# Mutating a minibinder against a Siphonobacter mobilization protein

The target is a mobilization protein, or possibly one domain of it, from an unclassified Siphonobacter.

Target sequence: METVKEKKGRKAVTRTVGLRARVTKEEYSRIQNRAILSGMSVSEYIRQTALGAPIYEVLSKEERQTLTGLSRNLNQLMAFAHKGYVHARQVEEVLAAIKQVLKK

Starting binder sequence: DEEFSEESEDAESLFISILSALGRLLNLVIQGEDAGSLEEVVDELVEALSEEADRTEDDERRERLERLIREVRSKASNNLAAILLAVIELL

This is the structural model for those sequences.
């Protein structure tokens, strides 16, 4: 993983920093095919997708099910809070459970 | 059941707003939504936190909110779960 150092006030339109990642032959072929389908070089494809790719957590099926249930609980507690019934302790318990799942 | 209506309804409104933003962040984590959806939710969260930081008269509370805003912004481009954890831990 390359460490990027930037000077204050410098704005580069020219690309001066390299990125490096090793891939298998199979991975390279898949990337190359996707770049070809997009009308891009491999480098352009990698740059475009990395800059625009969604960032999300990889969750197991069990973790996703647990978080879905906790999300429902949080929504119910928020509905009570909108009605003036704030269940602060229960909210804290739900948040703590979410934290435990995400910290693995 | 609530015995007395608190005069701190502004504090409860902030709590509800932050929880709503957290719920939206959690949904993005569960569904694996794209970076555009993340930016929108992060912007809304930061706006709500900033509004409360401007509104509160408690110096300790304002400092906590400002630190949370910096944490959320610093993690916005990397990991949705990290943003969620930072918000949860600072509340």

All structures and binding changes here are computer predictions rather than measurements.

## Glu12Asp + Ile30Met + Leu85Ala

Does Glu12Asp + Ile30Met + Leu85Ala weaken predicted binding relative to the starting binder, our first reference? Yes, severely. In the binder's first helix, Glu12 touches target Val86, while Ile30 rests against target Leu67 and hydrogen-bonds through its backbone to Arg64. In the fourth helix, Leu85 meets target Lys99, Leu102 and Lys103. The variant cannot be placed reliably on the target, and with three contact sites altered, no single mutation can be blamed.

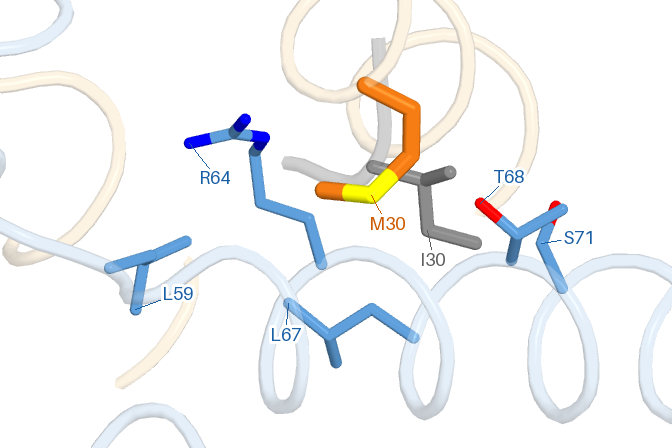
Ile30Met is shown with target Arg64, Leu67 and Thr68, with the old side chain gray, the new one orange and target residues blue. Here and below, any dashes link polar atoms that lie close in one sampled model; the text counts only contacts that most of the models share.

## Leu19Phe + Leu22Lys + Leu26Phe

Does the Leu19Phe + Leu22Lys + Leu26Phe variant weaken or strengthen the modelled association with the target? It weakens it greatly. Along the first helix, binder Leu19 contacts target Met78 and Val91, Leu22 grazes Leu95, and Leu26 sits against Leu67, Ser71 and Ile98. No convincing complex emerges. Two bulky rings and a charge may be too much for this largely hydrophobic surface.

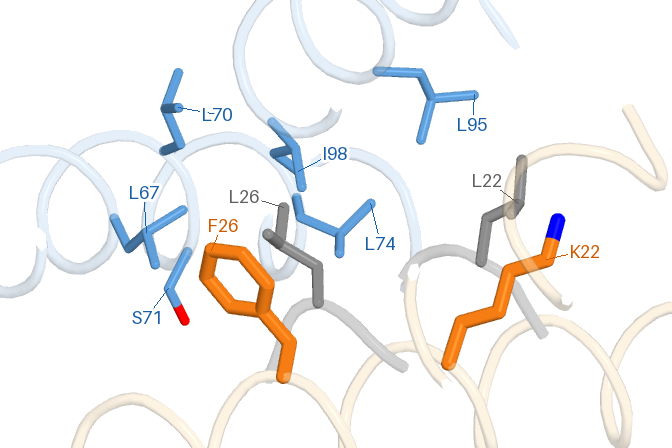
Leu26Phe and Leu22Lys are shown with target Leu67, Ser71, Leu74, Leu95 and Ile98.

## Gly23His + Leu26Glu

If Gly23His + Leu26Glu were introduced, would predicted binding suffer? Yes, badly, and the binder's placement becomes uncertain. Binder Gly23 skims target Leu74, so histidine may crowd that spot. Glutamate would put a charge where Leu26 meets target Leu67 and Ile98, and burying an unpaired charge is generally costly.

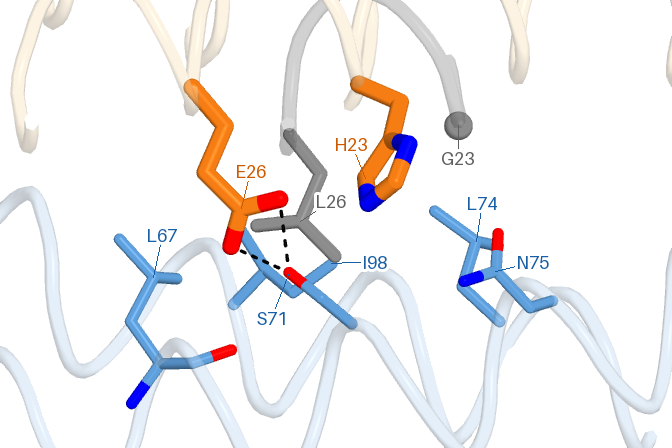
Leu26Glu and Gly23His are shown with target Leu67, Ser71, Leu74 and Ile98.

## Asn27Pro + Ser77Glu + Asn79Glu

Is Asn27Pro + Ser77Glu + Asn79Glu expected to weaken binding? Yes, it is, and the variant has no dependable docking position. Binder Asn27 hydrogen-bonds to target Ser71, whereas loop residues Ser77 and Asn79 make no lasting contact. Proline cannot supply that bond and tends to kink helices, making it a plausible but unproven cause.

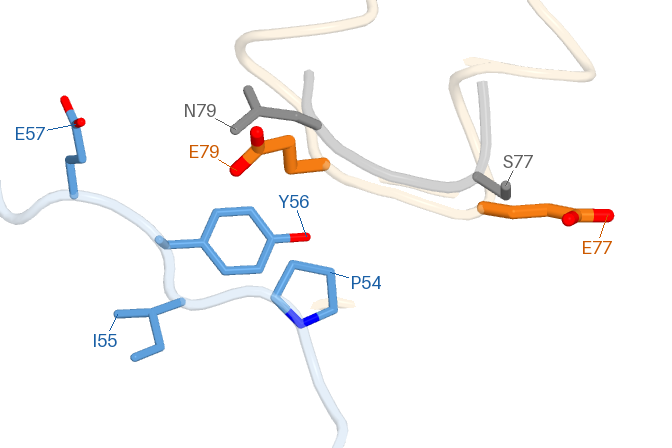
Ser77Glu and Asn79Glu are shown with target Pro54, Ile55, Tyr56 and Glu57.

## Glu2Phe

Does the Glu2Phe variant weaken or strengthen the predicted association? It does neither, and the reference stays. At the start of the first helix, binder Glu2 only brushes target Tyr85, and phenylalanine finds no stable partner. Binder Ile16 gains contact with target Met78, to no evident benefit.

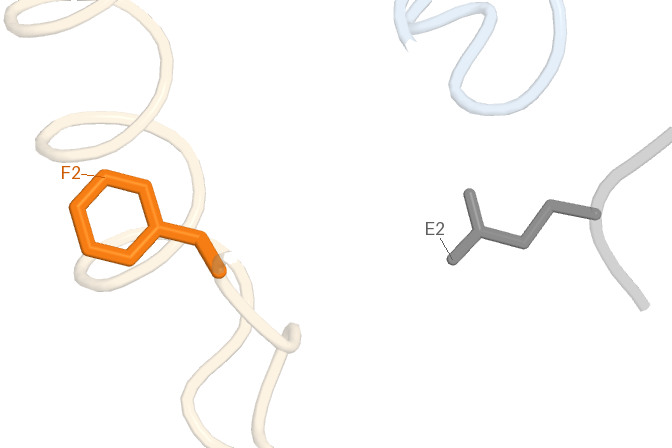
Glu2Phe is shown with the old binder overlaid on the new pose and no target residue near enough to draw.

## Leu85Asp + Glu89Asp

With Leu85Asp + Glu89Asp, would modelled binding suffer? No, it would hold steady, leaving the reference unchanged. Binder Asp85 gives up leucine's contacts with target Leu102 and Lys103 but forms a salt bridge with Lys99. The shorter Asp89 loses glutamate's contact with Lys99 and its bridge to Lys103. As the binder shifts, its Leu80 takes over target Leu102 from Leu84, which now meets Ile98. Gains and losses appear to cancel.

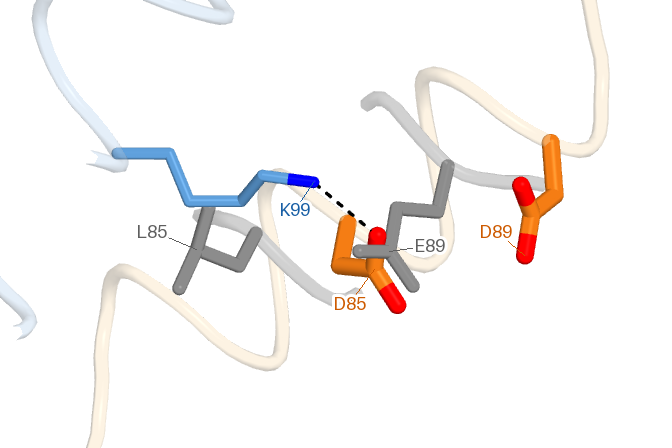
Leu85Asp and Glu89Asp are shown with target Lys99, the old binder overlaid on the new pose.

## Ala81Lys

Does Ala81Lys weaken predicted binding? No, binding looks unaffected, and the mutation is not kept. Binder Ala81, in the fourth helix, has no consistent partner, while lysine reaches target Leu102 and forms a salt bridge with Glu57. However, the binder moves and its Phe15 loses target Val91, which may offset the gain.

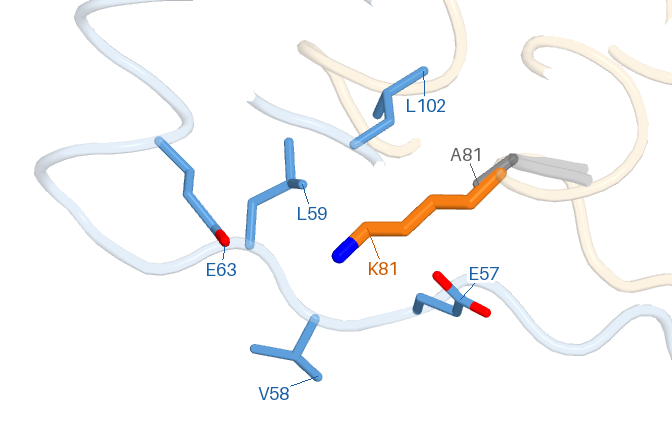
Ala81Lys is shown with target Glu57, Val58 and Leu102.

## Leu19Gly

Does the Leu19Gly variant weaken or strengthen the computed association? It strengthens it and becomes the reference. Binder Leu19 lies against target Met78 and Val91, whereas glycine merely grazes Met78. One helical turn away, binder Phe15 gains contacts with target Met78 and Ala81. Glycine usually destabilizes helices, but here removing a side chain seems to let the neighboring ring settle in.

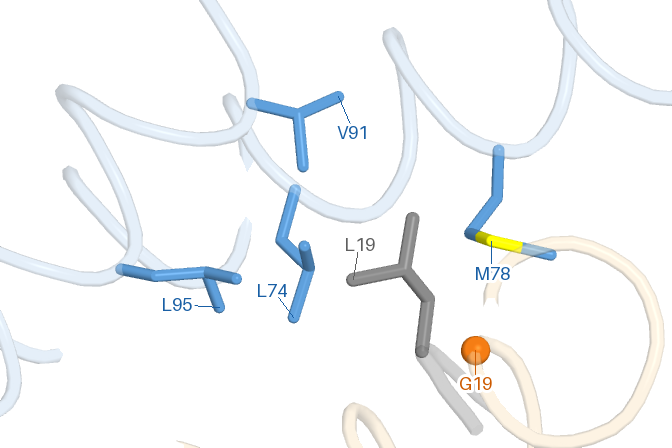
Leu19Gly is shown with target Leu74, Met78, Val91 and Leu95.

## Leu22Tyr + Glu33Asp

If Leu22Tyr + Glu33Asp were added, would predicted binding suffer? Yes, it would. Binder Leu22 now contacts target Leu74, and tyrosine keeps that contact while adding Leu95. Binder loop position 33 has no regular partner either way. Elsewhere, binder Glu89 loses the salt bridge it makes with target Lys99 in this reference. That loss, or a polar hydroxyl among leucines, may outweigh the added packing.

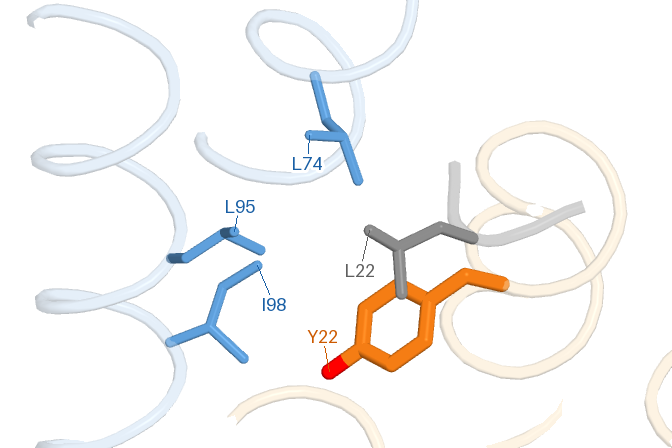
Leu22Tyr is shown with target Leu74, Leu95 and Ile98.

## Leu26Val + Asn27Tyr

Does Leu26Val + Asn27Tyr weaken modelled binding? Yes, sharply, leaving no trustworthy arrangement of the two chains. Binder Leu26 contacts target Ser71 and Ile98, and Asn27 hydrogen-bonds to Ser71. Valine may fall short of leucine's reach, and tyrosine may be too large to reproduce the bond.

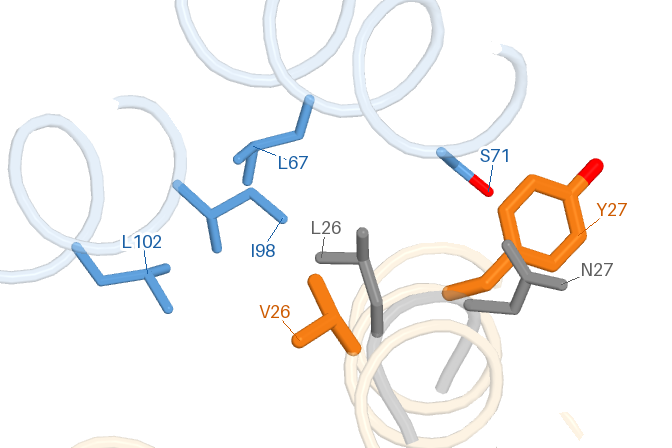
Leu26Val and Asn27Tyr are shown with target Leu67, Ser71 and Ile98, the variant overlaid on the earlier pose.

## Glu12Asp + Phe15Asn + Glu89Val

Does the Glu12Asp + Phe15Asn + Glu89Val variant weaken or strengthen the predicted association? It weakens it drastically, and the docking becomes unreliable. Binder Phe15 nestles among target Leu74, Leu77, Met78, Ala81 and Val91, a hydrophobic patch that small, polar asparagine would probably fill poorly. Shortening binder Glu12 beside target Val86, or removing Glu89's salt bridge to target Lys99, could also contribute.

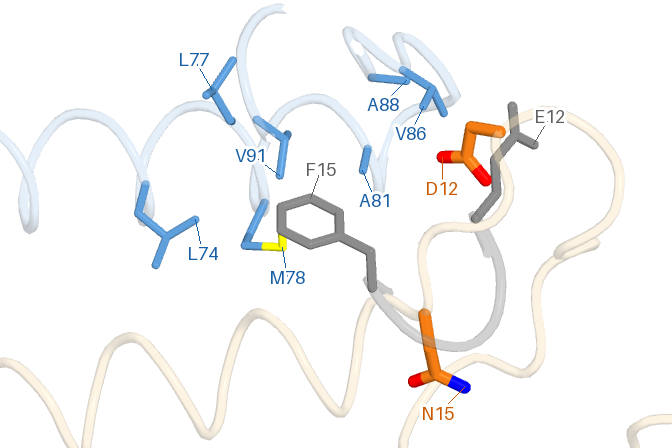
Phe15Asn and Glu12Asp are shown with target Leu74, Met78, Ala81, Val86 and Val91.

## Leu28Phe + Ala35Gly

Would Leu28Phe + Ala35Gly make predicted binding suffer? No, it would actually improve, and both mutations join Leu19Gly in the reference. Binder Leu28, in the first helix, has no steady contact, but phenylalanine reaches target Ile36 as the binder repositions. Binder loop position 35 stays unengaged. The new hydrophobic contact is the likelier explanation, though the glycine may help indirectly.

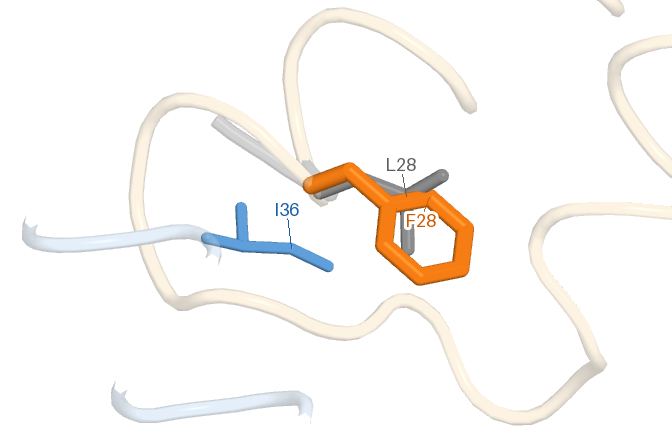
Leu28Phe is shown with target Ile36, the old binder overlaid on the new pose.

## Phe15Arg

Does Phe15Arg weaken computed binding? Yes, profoundly, and no credible complex is found. In the current reference, binder Phe15 lies against target Leu74, Met78, Ala81 and Val91. Arginine offers comparable bulk but carries a charge, so this lone mutation suggests that the patch needs nonpolar surface.

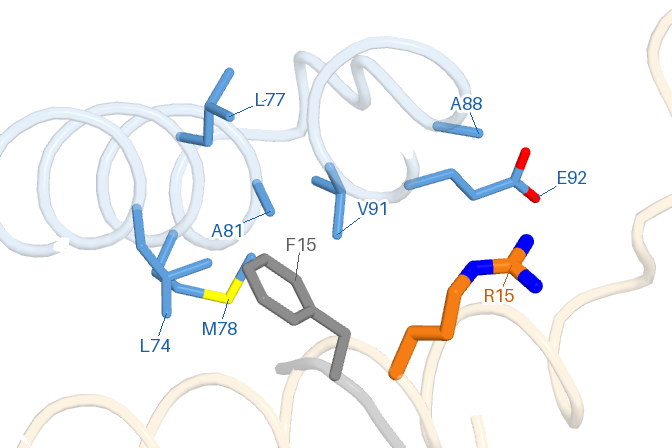
Phe15Arg is shown with target Leu74, Met78, Ala81 and Val91.

## Ile88Ala

Does the Ile88Ala variant weaken or strengthen the modelled association? It weakens it greatly, leaving the binder's position in doubt. From the fourth helix, binder Ile88 presses against target Leu95, Ile98 and Lys99. Alanine remains nonpolar and suits a helix, so the likely problem is the gap its small methyl group leaves.

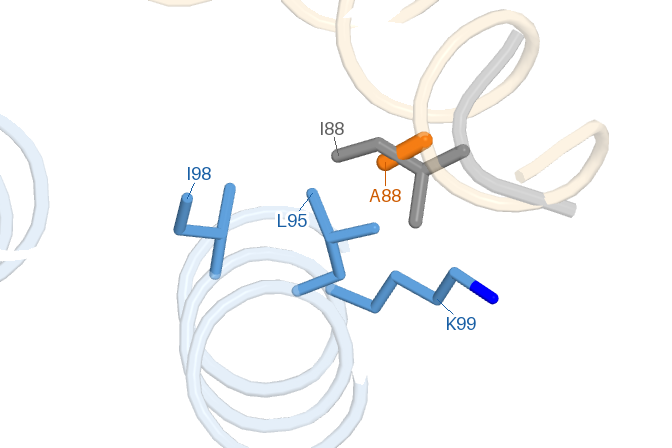
Ile88Ala is shown with target Leu95, Ile98 and Lys99.

## Gly23Ala + Asp34Gly + Ala81Ile

If Gly23Ala + Asp34Gly + Ala81Ile were introduced, would predicted binding suffer? No, it would improve, and all three enter the reference. Binder Ala81 only grazes target Leu102, while isoleucine sits firmly against both Val58 and Leu102. Binder Ala23 adds light touches on target Ser71 and Asn75 to glycine's on Leu74, and loop position 34 remains unengaged. Binder Val29 gains target Leu59, although Glu89 loses a salt bridge to target Lys103. Broader hydrophobic packing plausibly explains the gain, but the mutations share the credit.

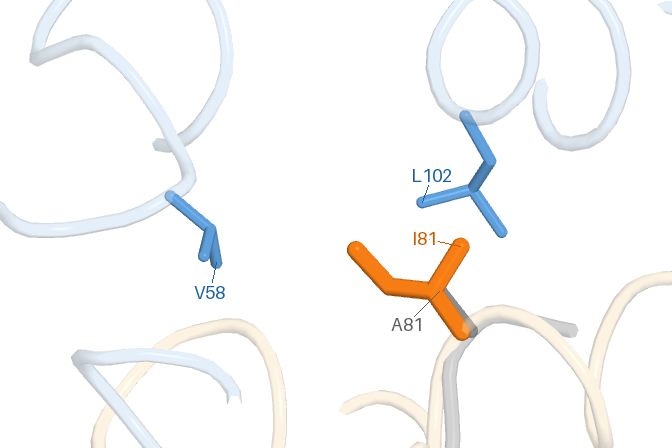
Ala81Ile is shown with target Val58 and Leu102.

## Phe15Arg + Gly36Asp + Glu63Arg

Does Phe15Arg + Gly36Asp + Glu63Arg weaken predicted binding? Yes, severely. Binder Arg15 retains only a faint touch on target Met78 from phenylalanine's whole patch. In the binder's loop, Asp36 just brushes target Ser29, and third-helix position 63 stays off the interface. Binder Ile16 and Ile30 find new contacts, but Ile16 loses target Val86 and Val29 loses target Leu59. Given its earlier effect alone, Phe15Arg is the probable cause.

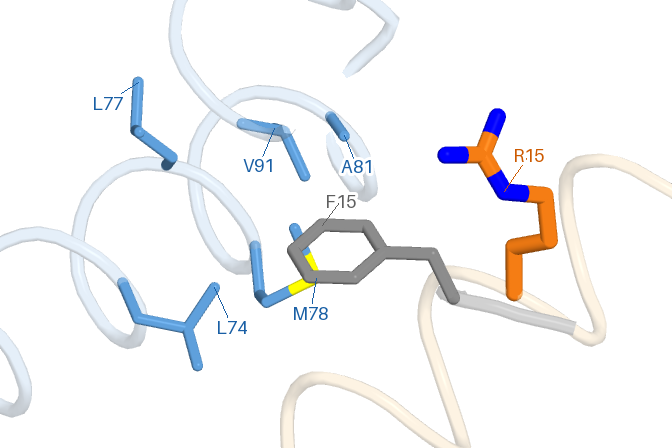
Phe15Arg is shown with target Leu74, Leu77, Met78, Ala81 and Val91.

## Val29Trp + Leu38Ser

Does the Val29Trp + Leu38Ser variant weaken or strengthen the predicted association? It weakens it considerably, a large loss. Binder Trp29 keeps valine's contact with target Leu59, adds Ile36 and Leu37, and makes a backbone hydrogen bond to Asn33. In the second helix, binder Ser38 loses leucine's slight touch on target Ile36. The binder shifts: its Ile16 trades partners and Ala23 meets target Asn75, but Phe15 loses target Leu74 and Asn27 loses its bond to target Ser71. The large ring may gain local contacts by levering established ones apart.

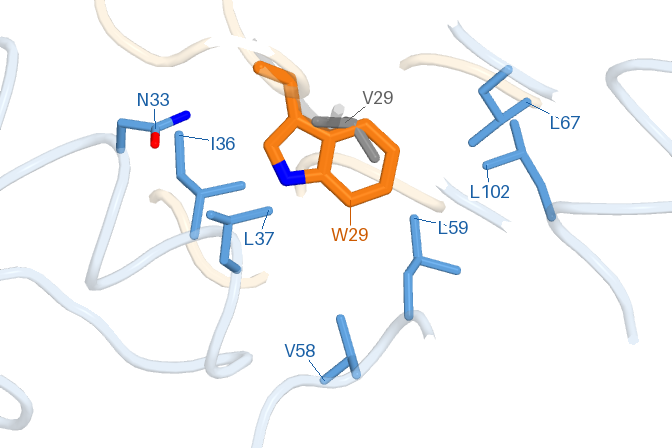
Val29Trp is shown with target Asn33, Ile36, Leu37 and Leu59.

## The resulting design

The best design carries Leu19Gly + Gly23Ala + Leu28Phe + Asp34Gly + Ala35Gly + Ala81Ile. It is predicted to bind far better than the starting binder, with a confidently modelled interface.

Final binder sequence: DEEFSEESEDAESLFISIGSALARLLNFVIQGEGGGSLEEVVDELVEALSEEADRTEDDERRERLERLIREVRSKASNNLIAILLAVIELL

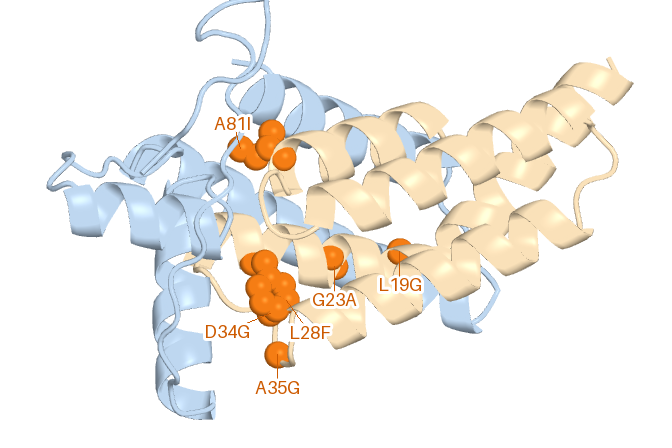
The final complex is shown with the target pale blue, the binder pale orange and the mutated side chains as orange spheres.

## What the target wants from a binder

The predictions favor a mostly hydrophobic face built from the binder's first and fourth helices. The clearest requirements are a large nonpolar side chain at binder position 15, against the target's patch around Met78 and Val91, and a full-sized aliphatic one at position 88, against target Leu95 and Ile98. Removing the side chain at binder position 19 helps, apparently by making room for Phe15.

Evidence from combined mutations supports keeping binder Leu26 against target Leu67 and Ile98, Asn27 bonded to target Ser71, and Ile30 beside target Arg64 and Leu67. It also favors phenylalanine at binder position 28 for target Ile36, isoleucine at 81 for target Val58 and Leu102, and a small residue at 23. Near target Lys99, binder positions 85 and 89 together tolerate aspartate.

The predictions argue against charge at binder position 15 and trimming position 88 to alanine. Less certainly, they discourage charge at 26, proline at 27 and bulky rings at 22 or 29. An added contact or salt bridge is no guarantee of stronger predicted binding, especially when established contacts are lost along the way.